# Editing a nanobody against a DUF6894 protein

Our target is a DUF6894 domain-containing protein from an unclassified Methylobacterium.

Here is the target sequence: MPRYHFNVYDGKSTLDQEGTELNSIEEARFAAVCLAGRIILENFKHICSSDEWRLEVADENGLLLIWLDFTMIESPIVETMRRRPNYQS

And here is our starting nanobody, numbered sequentially rather than by an antibody scheme: QVQLQESGGGLVQAGGSLRLSCAASGRTSSIYTMGWFRQAPGKEREFVAAVRLSSGSTYYADSVKGRFTISRDNAKNTVFLQMNSLKPEDTAVYYCAGDPINLSGGLLDYAAYWGKGTQVTVSS

Backbone model:
């Protein structure tokens, strides 16, 4: 079976040295999307406007097959709202 | 879906041993990696050990290497954590985790399946 490596870059590199044997690239894509969703969900309390990270799926030769980028960007007006809240907002 | 159930926690004196079990049920054919985490009061959850169910490859946090051994029962999708030379610092709730891909290292924090935990208390 093909082997896929799921690497995460979020200011640190978490490299998947062993990889996972999956039946197809479609299974690897599904696993990648599900993993990304769990990373987002688990970190939602710490996500800020400048957060970005990447999940990469590579084959055994290091060929990049799938590339997921997460970025959260807020309008500058949102930061203004935080600095001068019409409290009790 | 997949359900994980821990057992074997308890109170033990420093220097003693305990063996934890985690039984997987449901769609267990979708589990590729299983492992253990622990969380002490007021601390963040930390990785302890993991095993790939297909290959038997094992991984350990530096804090437990040489003292803890993870193993598996392939026939029943059960993993065990043999904890030897226990220290008061090992006191924590121990959680079983599982995932459909290899999440060795820090990524197992994002495992899809989690048990409810079992308390391990090591008295001095």
């Amino acid at each position: 079976m093909p082997r896929y490596h799921f690497n995460v870059y979020d200011g640190k590199s978490t490299l998947d040295q062993e990889g996972t044997e999956l039946n197809s690239i479609e299974e690897a894509r599904f696993a990648a999307v599900c993993l990304a969703g769990r990373i987002i969900l688990e970190n939602f309390k710490h996500i800020c406007s400048s957060d970005e990270w990447r999940l990469e799926v590579a084959d055994e030769n290091g060929l990049l097959l799938i590339w997921l980028d997460f970025t959260m960007i807020e309008s500058p007006i949102v930061e203004t709202m935080r600095r001068r809240p019409n409290y009790q907002s | 879906q997949v359900q994980l159930q821990e057992s074997g926690g308890g109170l033990v004196q420093a220097g003693g041993s305990l063996r934890l079990s985690c039984a997987a049920s449901g769609r267990t054919s979708s589990i590729y990696t299983m492992g253990w985490f622990r969380q002490a009061p007021g601390k963040e959850r930390e990785f302890v050990a993991a095993v790939r169910l297909s290959s038997g490859s094992t991984y350990y946090a530096d804090s437990v290497k040489g003292r803890f051994t993870i193993s598996r029962d392939n026939a029943k999708n059960t993993v065990f954590l043999q904890m030897n030379s226990l220290k008061p610092e090992d006191t924590a709730v121990y959680y079983c985790a599982g995932d459909p891909i290899n999440l060795s290292g820090g990524l197992l924090d994002y495992a899809a399946y989690w048990g409810k935990g079992t308390q391990v208390t090591v008295s001095s």

Every structure and binding outcome we discuss is a computational prediction, and none comes from an experiment.

## 1. Candidate I101V+Y110V

We change the binder by I101V+Y110V, and what follows is weaker predicted binding. Both positions sit in its CDR3 loop. I101 originally rests against the target's F6 and T20. Y110 lies along the target's helix at R38, I39 and E42, hydrogen bonding to N43 and, through its backbone, to R38.

The variant has no reliable bound arrangement. Valine may be too short at either site, but we cannot separate the edits. We keep the starting design.

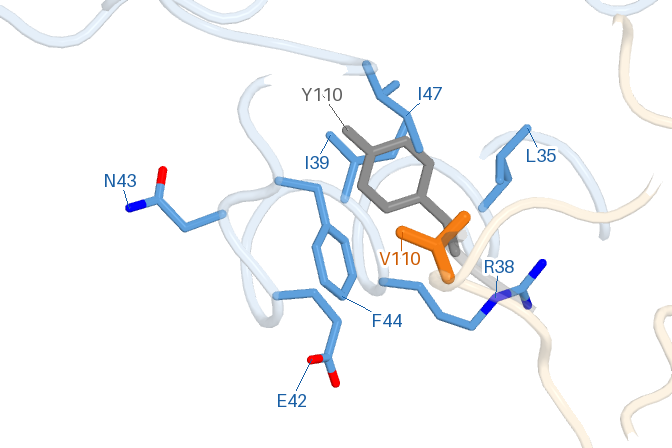
Here is Y110V near target residues R38, I39, E42 and N43, with the old side chain gray, the new one orange and the target blue. These views use one predicted model apiece and draw its polar contacts as dashes; only those that persist from model to model count as bonds in the text.

## 2. Candidate Y59W+Y110N

Once Y59W+Y110N is introduced, the modelled interaction weakens. In the starting binder, Y59 of CDR2 hydrogen bonds to the target's E18. Tryptophan lacks tyrosine's hydroxyl, while asparagine at 110 gives up the ring that covers the helix. Either loss could matter, though the variant's placement is too uncertain to tell.

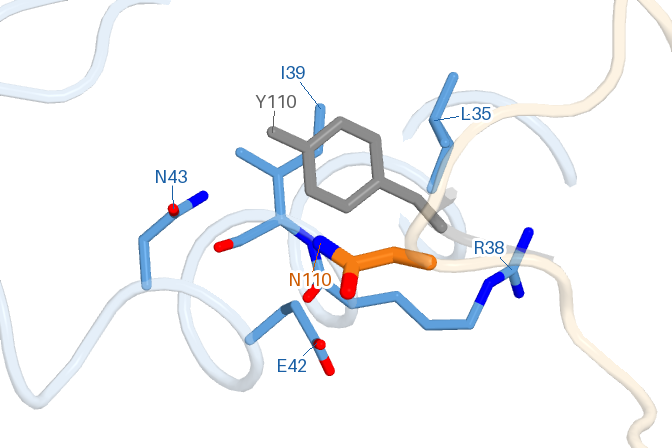
We see Y110N laid onto the earlier design's pose, beside the target's R38, I39, E42 and N43.

## 3. Candidate N102R

Introducing N102R lowers the binder's predicted affinity. N102, in CDR3, hydrogen bonds through its backbone to the target's T20. Arginine could in principle keep that bond, yet no dependable complex emerges. Perhaps its long, charged side chain fits poorly against this target loop, but the contacts don't settle it.

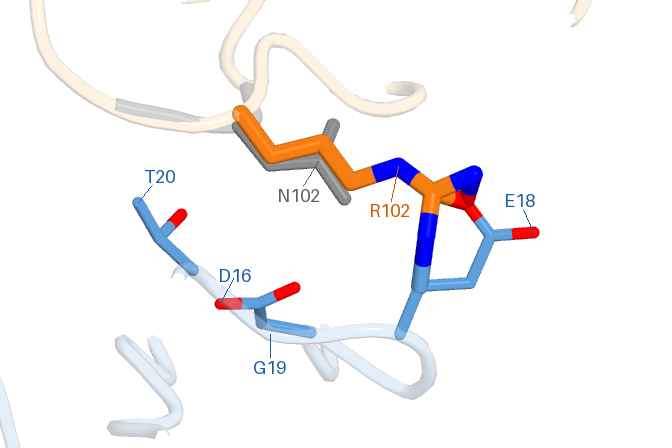
N102R appears with the target's D16, E18, G19 and T20.

## 4. Candidate N102H+Y110R

N102H+Y110R probably impairs binding, according to the calculation. We are putting a ring where the binder meets the target's T20, and a positive charge where Y110 meets the target's R38. Repulsion between arginines is plausible, as is lost aromatic packing. With paired edits and no trustworthy structure, both remain guesses.

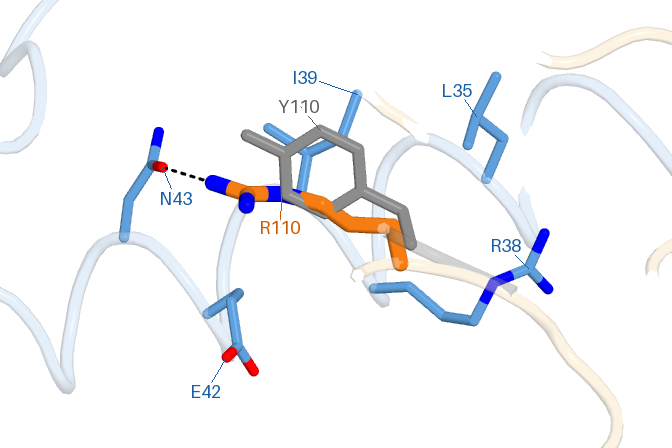
This view shows Y110R with the target's L35, R38, I39, E42 and N43.

## 5. Candidate S55K+Y110N

The S55K+Y110N variant is predicted to be a worse binder than the best design so far, still our original. S55, in CDR2, only grazes the target's E18. Lysine might pair with that acid, but we get no convincing pose to check. Any benefit may be outweighed by removing the ring at 110.

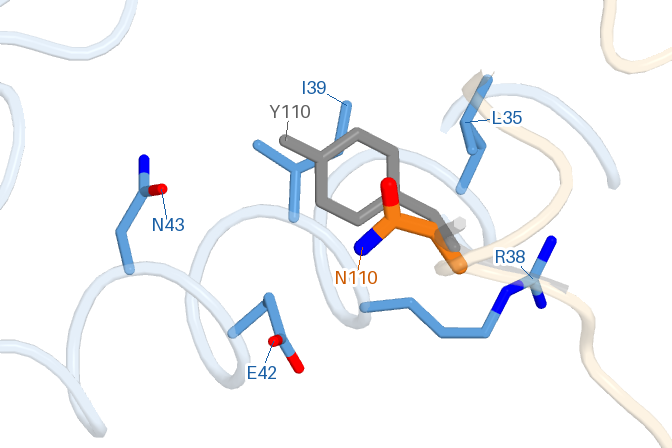
Here Y110N is drawn with the target's L35, R38, I39, E42 and N43.

## 6. Candidate S55D+I101S

We change the binder by S55D+I101S, and computed binding suffers. The variant finds no clear position, so we reason from the old contacts. Aspartate would bring negative charge toward the target's E18, and serine would withdraw a hydrophobic side chain from its F6 and T20. Either could be responsible.

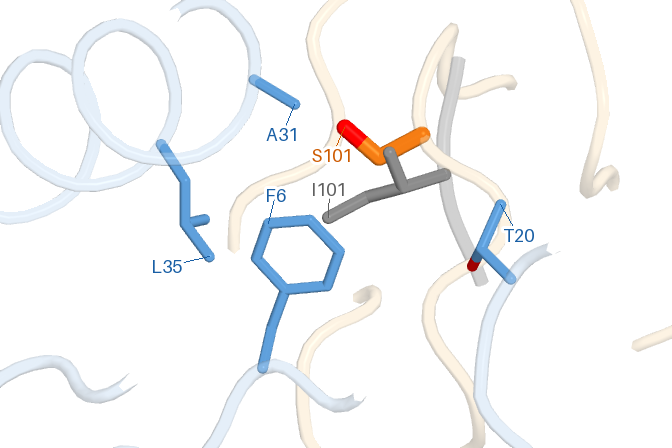
I101S is overlaid on the earlier design's pose, near the target's F6, T20, A31 and L35.

## 7. Candidate Y110E

Once Y110E is introduced, the predicted interaction weakens, and this time position 110 changes alone. You might expect glutamate to pair with the target's R38, but the target's E42 is also close, and its I39 offers a hydrophobic surface. No credible pose results, suggesting that an acid cannot replace the tyrosine's broad contact.

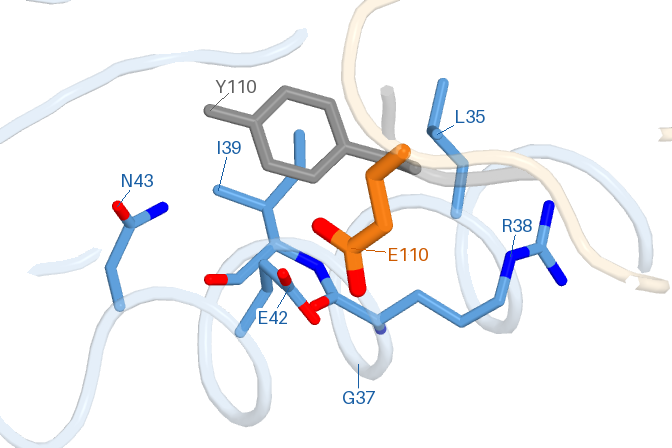
We see Y110E placed on the earlier design's pose, with the target's R38, I39, E42 and N43.

## 8. Candidate Y110D

Introducing Y110D lowers the expected affinity, and again the binder's placement is uncertain. Aspartate carries the same charge as glutamate with less reach, so it presumably struggles both to cover the target's helix and to bond to N43. The starting sequence remains the best design so far.

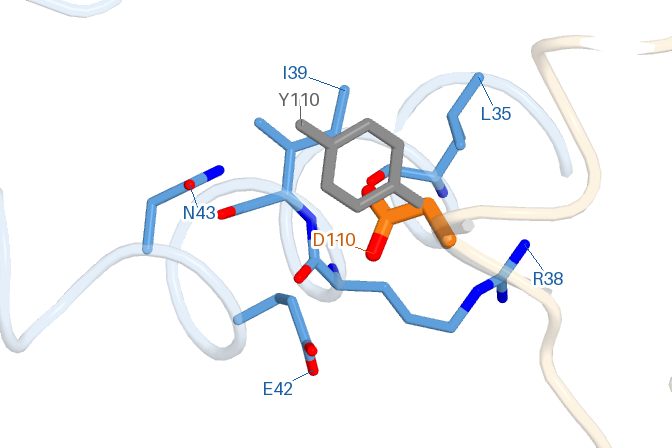
Y110D is superimposed on the earlier design's pose, alongside the target's R38, I39, E42 and N43.

## 9. Candidate G105E

G105E is predicted to improve binding, and by a large margin. Yet neither glycine nor glutamate at this CDR3 position makes lasting contact with the target. What appears is a hydrogen bond elsewhere, between the binder's S55 and the target's E18.

Glycine is very flexible, so replacing it may steady the loop in a useful shape. The contacts alone don't explain a gain this large. We carry G105E forward.

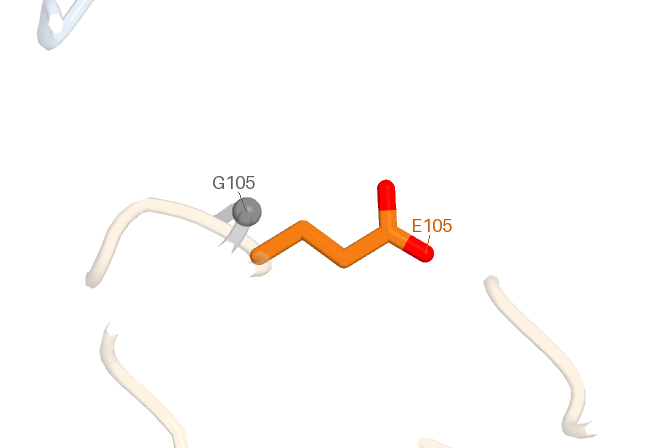
G105E is shown alone, with no target residue close enough to draw.

## 10. Candidate D99R

The D99R variant is predicted to be a far worse binder than the best design so far. D99, in CDR3, forms a salt bridge with the target's R38, and with the charge reversed we have no reliable complex. A likely reading is that a bulky positive side chain here repels or crowds R38. We keep D99.

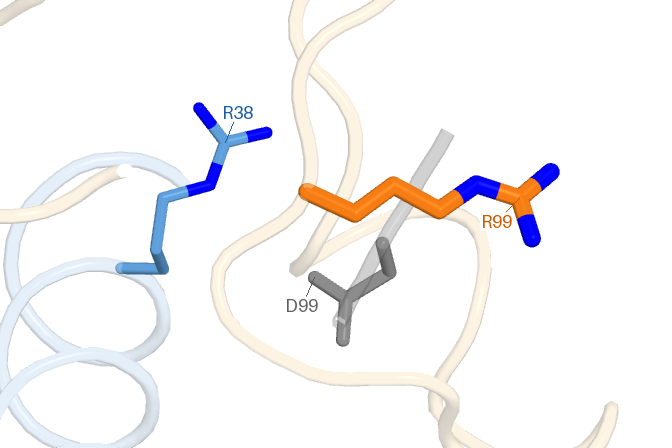
Here is D99R with the target's R38.

## 11. Candidate Y32Q+R52H

We change the binder by Y32Q+R52H, and what follows is stronger predicted binding. In CDR1, Q32 still leans on the target's T20 but loses the tyrosine's hydrogen bond to the E21 backbone. In CDR2, H52 stays against the target's E18, with a hydrogen bond replacing the arginine's salt bridge.

Those contacts don't obviously add up to a gain. Smaller side chains may sit more comfortably against this loop, though we cannot credit either edit alone. Both go forward, alongside G105E.

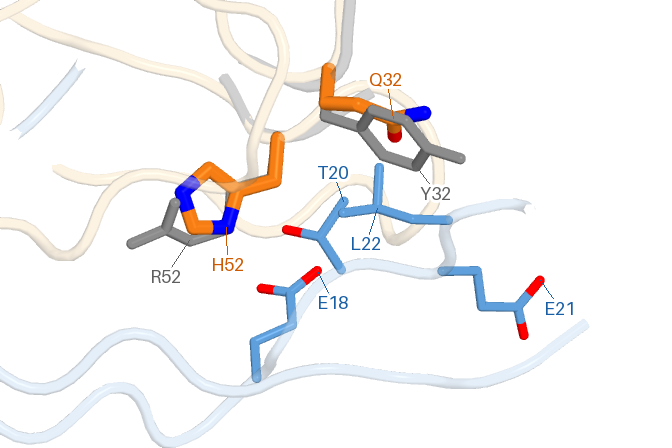
Y32Q+R52H appears with the target's E18, T20, E21 and L22.

## 12. Candidate S54A

Once S54A is introduced, the modelled interaction persists essentially unaltered. S54, in CDR2, merely brushes the target's E18, and alanine has no consistent contact. The serine hydroxyl seems to contribute little, and the edit is not carried forward.

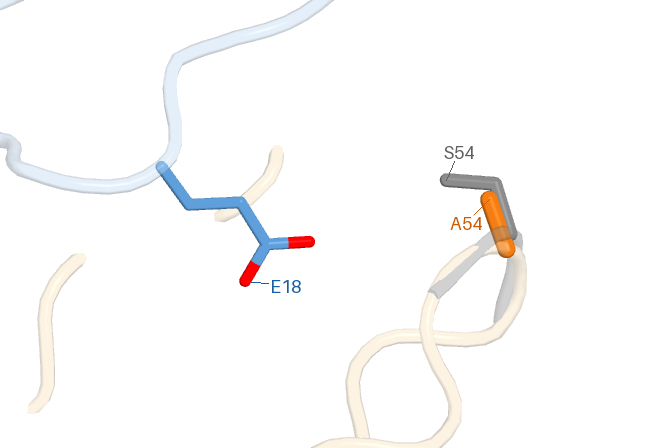
This is S54A beside the target's E18.

## 13. Candidate P100Q

Introducing P100Q keeps predicted affinity about where it is. The CDR3 proline hardly reaches the target's T20, whereas glutamine settles against A31 in the target's helix. Meanwhile, the binder's L103 loses contact with the target's L35. Gain and loss may cancel, and we stay with proline.

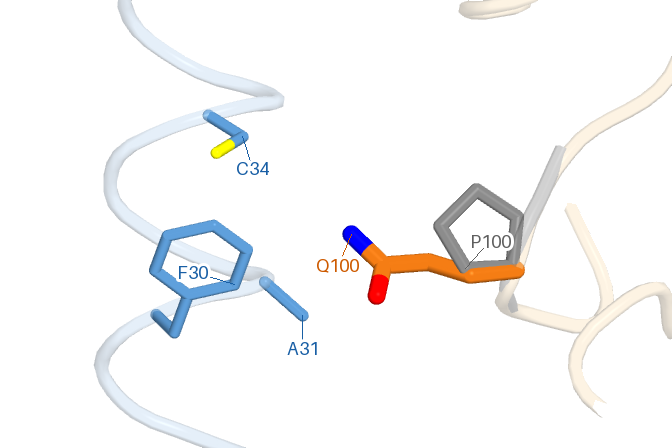
We see P100Q with the target's F30, A31 and C34.

## 14. Candidate Y110W

Y110W probably impairs binding, the prediction tells us. Tryptophan preserves the packing against the target's R38, I39 and E42, along with the backbone hydrogen bond to R38. What disappears is the hydrogen bond to N43. So an aromatic ring alone seems insufficient, and tyrosine's hydroxyl likely matters too. Y110 stays.

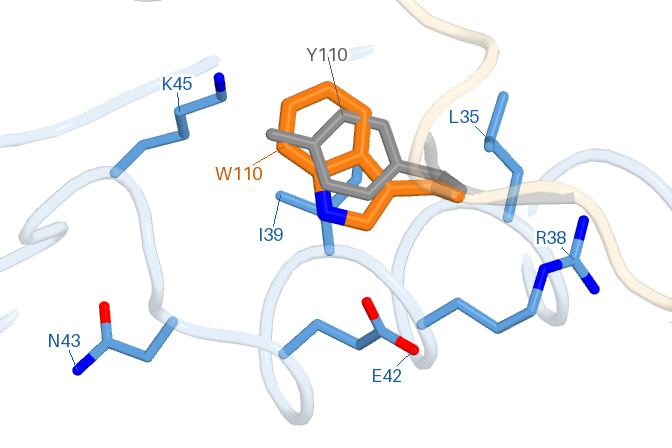
Y110W is drawn among the target's R38, I39, E42 and N43.

## 15. Candidate A112N

The A112N variant is predicted to bind about as well as the best design so far. This CDR3 position shifts its contact from the target's R38 to C34, and the backbone hydrogen bond to R38 passes from the binder's Y110 to A111.

The binder also loses D99's salt bridge to R38 and L103's contact with L35. It looks like an even trade, and we retain alanine.

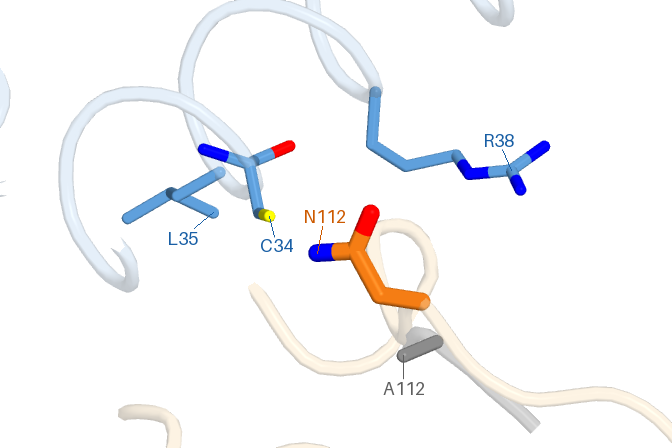
Here is A112N with the target's C34, L35 and R38.

## 16. Candidate Q32K+A112L

We change the binder by Q32K+A112L, and computed binding improves. K32 rests on the target's T20 just as glutamine does. L112 trades alanine's contact with R38 for the target's F30 and C34, hydrophobic partners that suit leucine.

Elsewhere in the binder, Y110 picks up the target's L35 as L103 lets go, and A111 takes over from Y110 the backbone bond to R38. The D99 salt bridge disappears, and framework residue R45 comes near the like-charged R38. Leucine's packing may outweigh those costs, but neither edit is tested alone. We carry both forward.

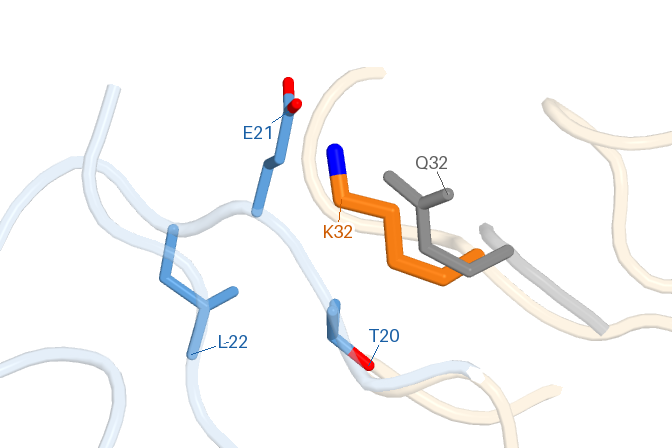
Q32K appears with the target's T20, E21 and L22.

## 17. Candidate L107S+Y110F

Once L107S+Y110F is introduced, the predicted interaction weakens sharply. L107, in CDR3, covers the target's V8 and T14, a job that small, polar serine is poorly suited to. Phenylalanine keeps the ring at 110 but has no hydroxyl for the target's N43. Without a dependable pose, we cannot apportion the damage, and we keep neither edit.

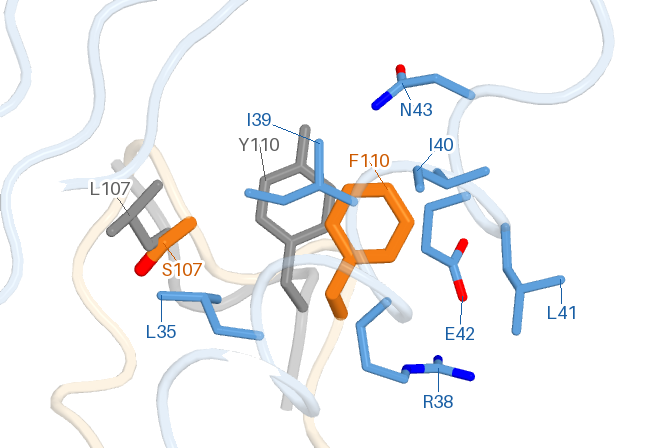
L107S+Y110F is laid onto the earlier design's pose, with target residues including L35, R38, I39, E42 and N43.

## What this target wants from a binder

Our best design overall carries Y32K+R52H+G105E+A112L. It is predicted to bind far better than the start, with a confidently modelled interface.

Here is its sequence: QVQLQESGGGLVQAGGSLRLSCAASGRTSSIKTMGWFRQAPGKEREFVAAVHLSSGSTYYADSVKGRFTISRDNAKNTVFLQMNSLKPEDTAVYYCAGDPINLSEGLLDYALYWGKGTQVTVSS

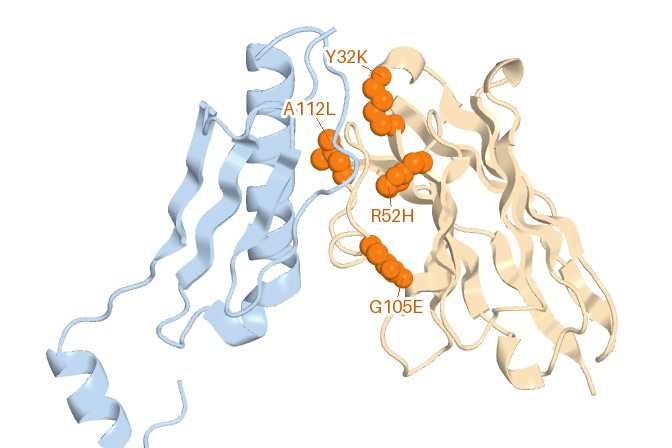
The whole final complex shows the target in pale blue, the binder in pale orange and the side chains that differ from the start as orange spheres.

Along the target's helix, the predictions favor tyrosine at binder position 110, where it covers L35, R38, I39 and E42 and hydrogen bonds to N43. Every candidate that replaces it fares worse. Next door, the A111 backbone holds the target's R38. The favored design also places hydrophobic side chains at 112 against F30 and C34, at 101 against F6 and T20, and at 107 against V8 and T14, although the support for those choices comes from paired edits.

Around the target's E18 loop, the predictions favor modestly sized hydrogen bonding residues. The binder's H52, S55 and N102 all engage E18, with N102 also bonding to G19 and T20, while K32 lies against T20. Away from direct contact, glutamate is strongly preferred to glycine at 105, perhaps through loop shape.

The predictions argue against arginine at 99 or 102 and, more tentatively, against shrinking I101 or L107. They do not require us to preserve every salt bridge, since the design improves while giving up those at 52 and 99. What they favor is hydrophobic coverage from CDR3, a polar network around the target's E18, and a tyrosine on its helix.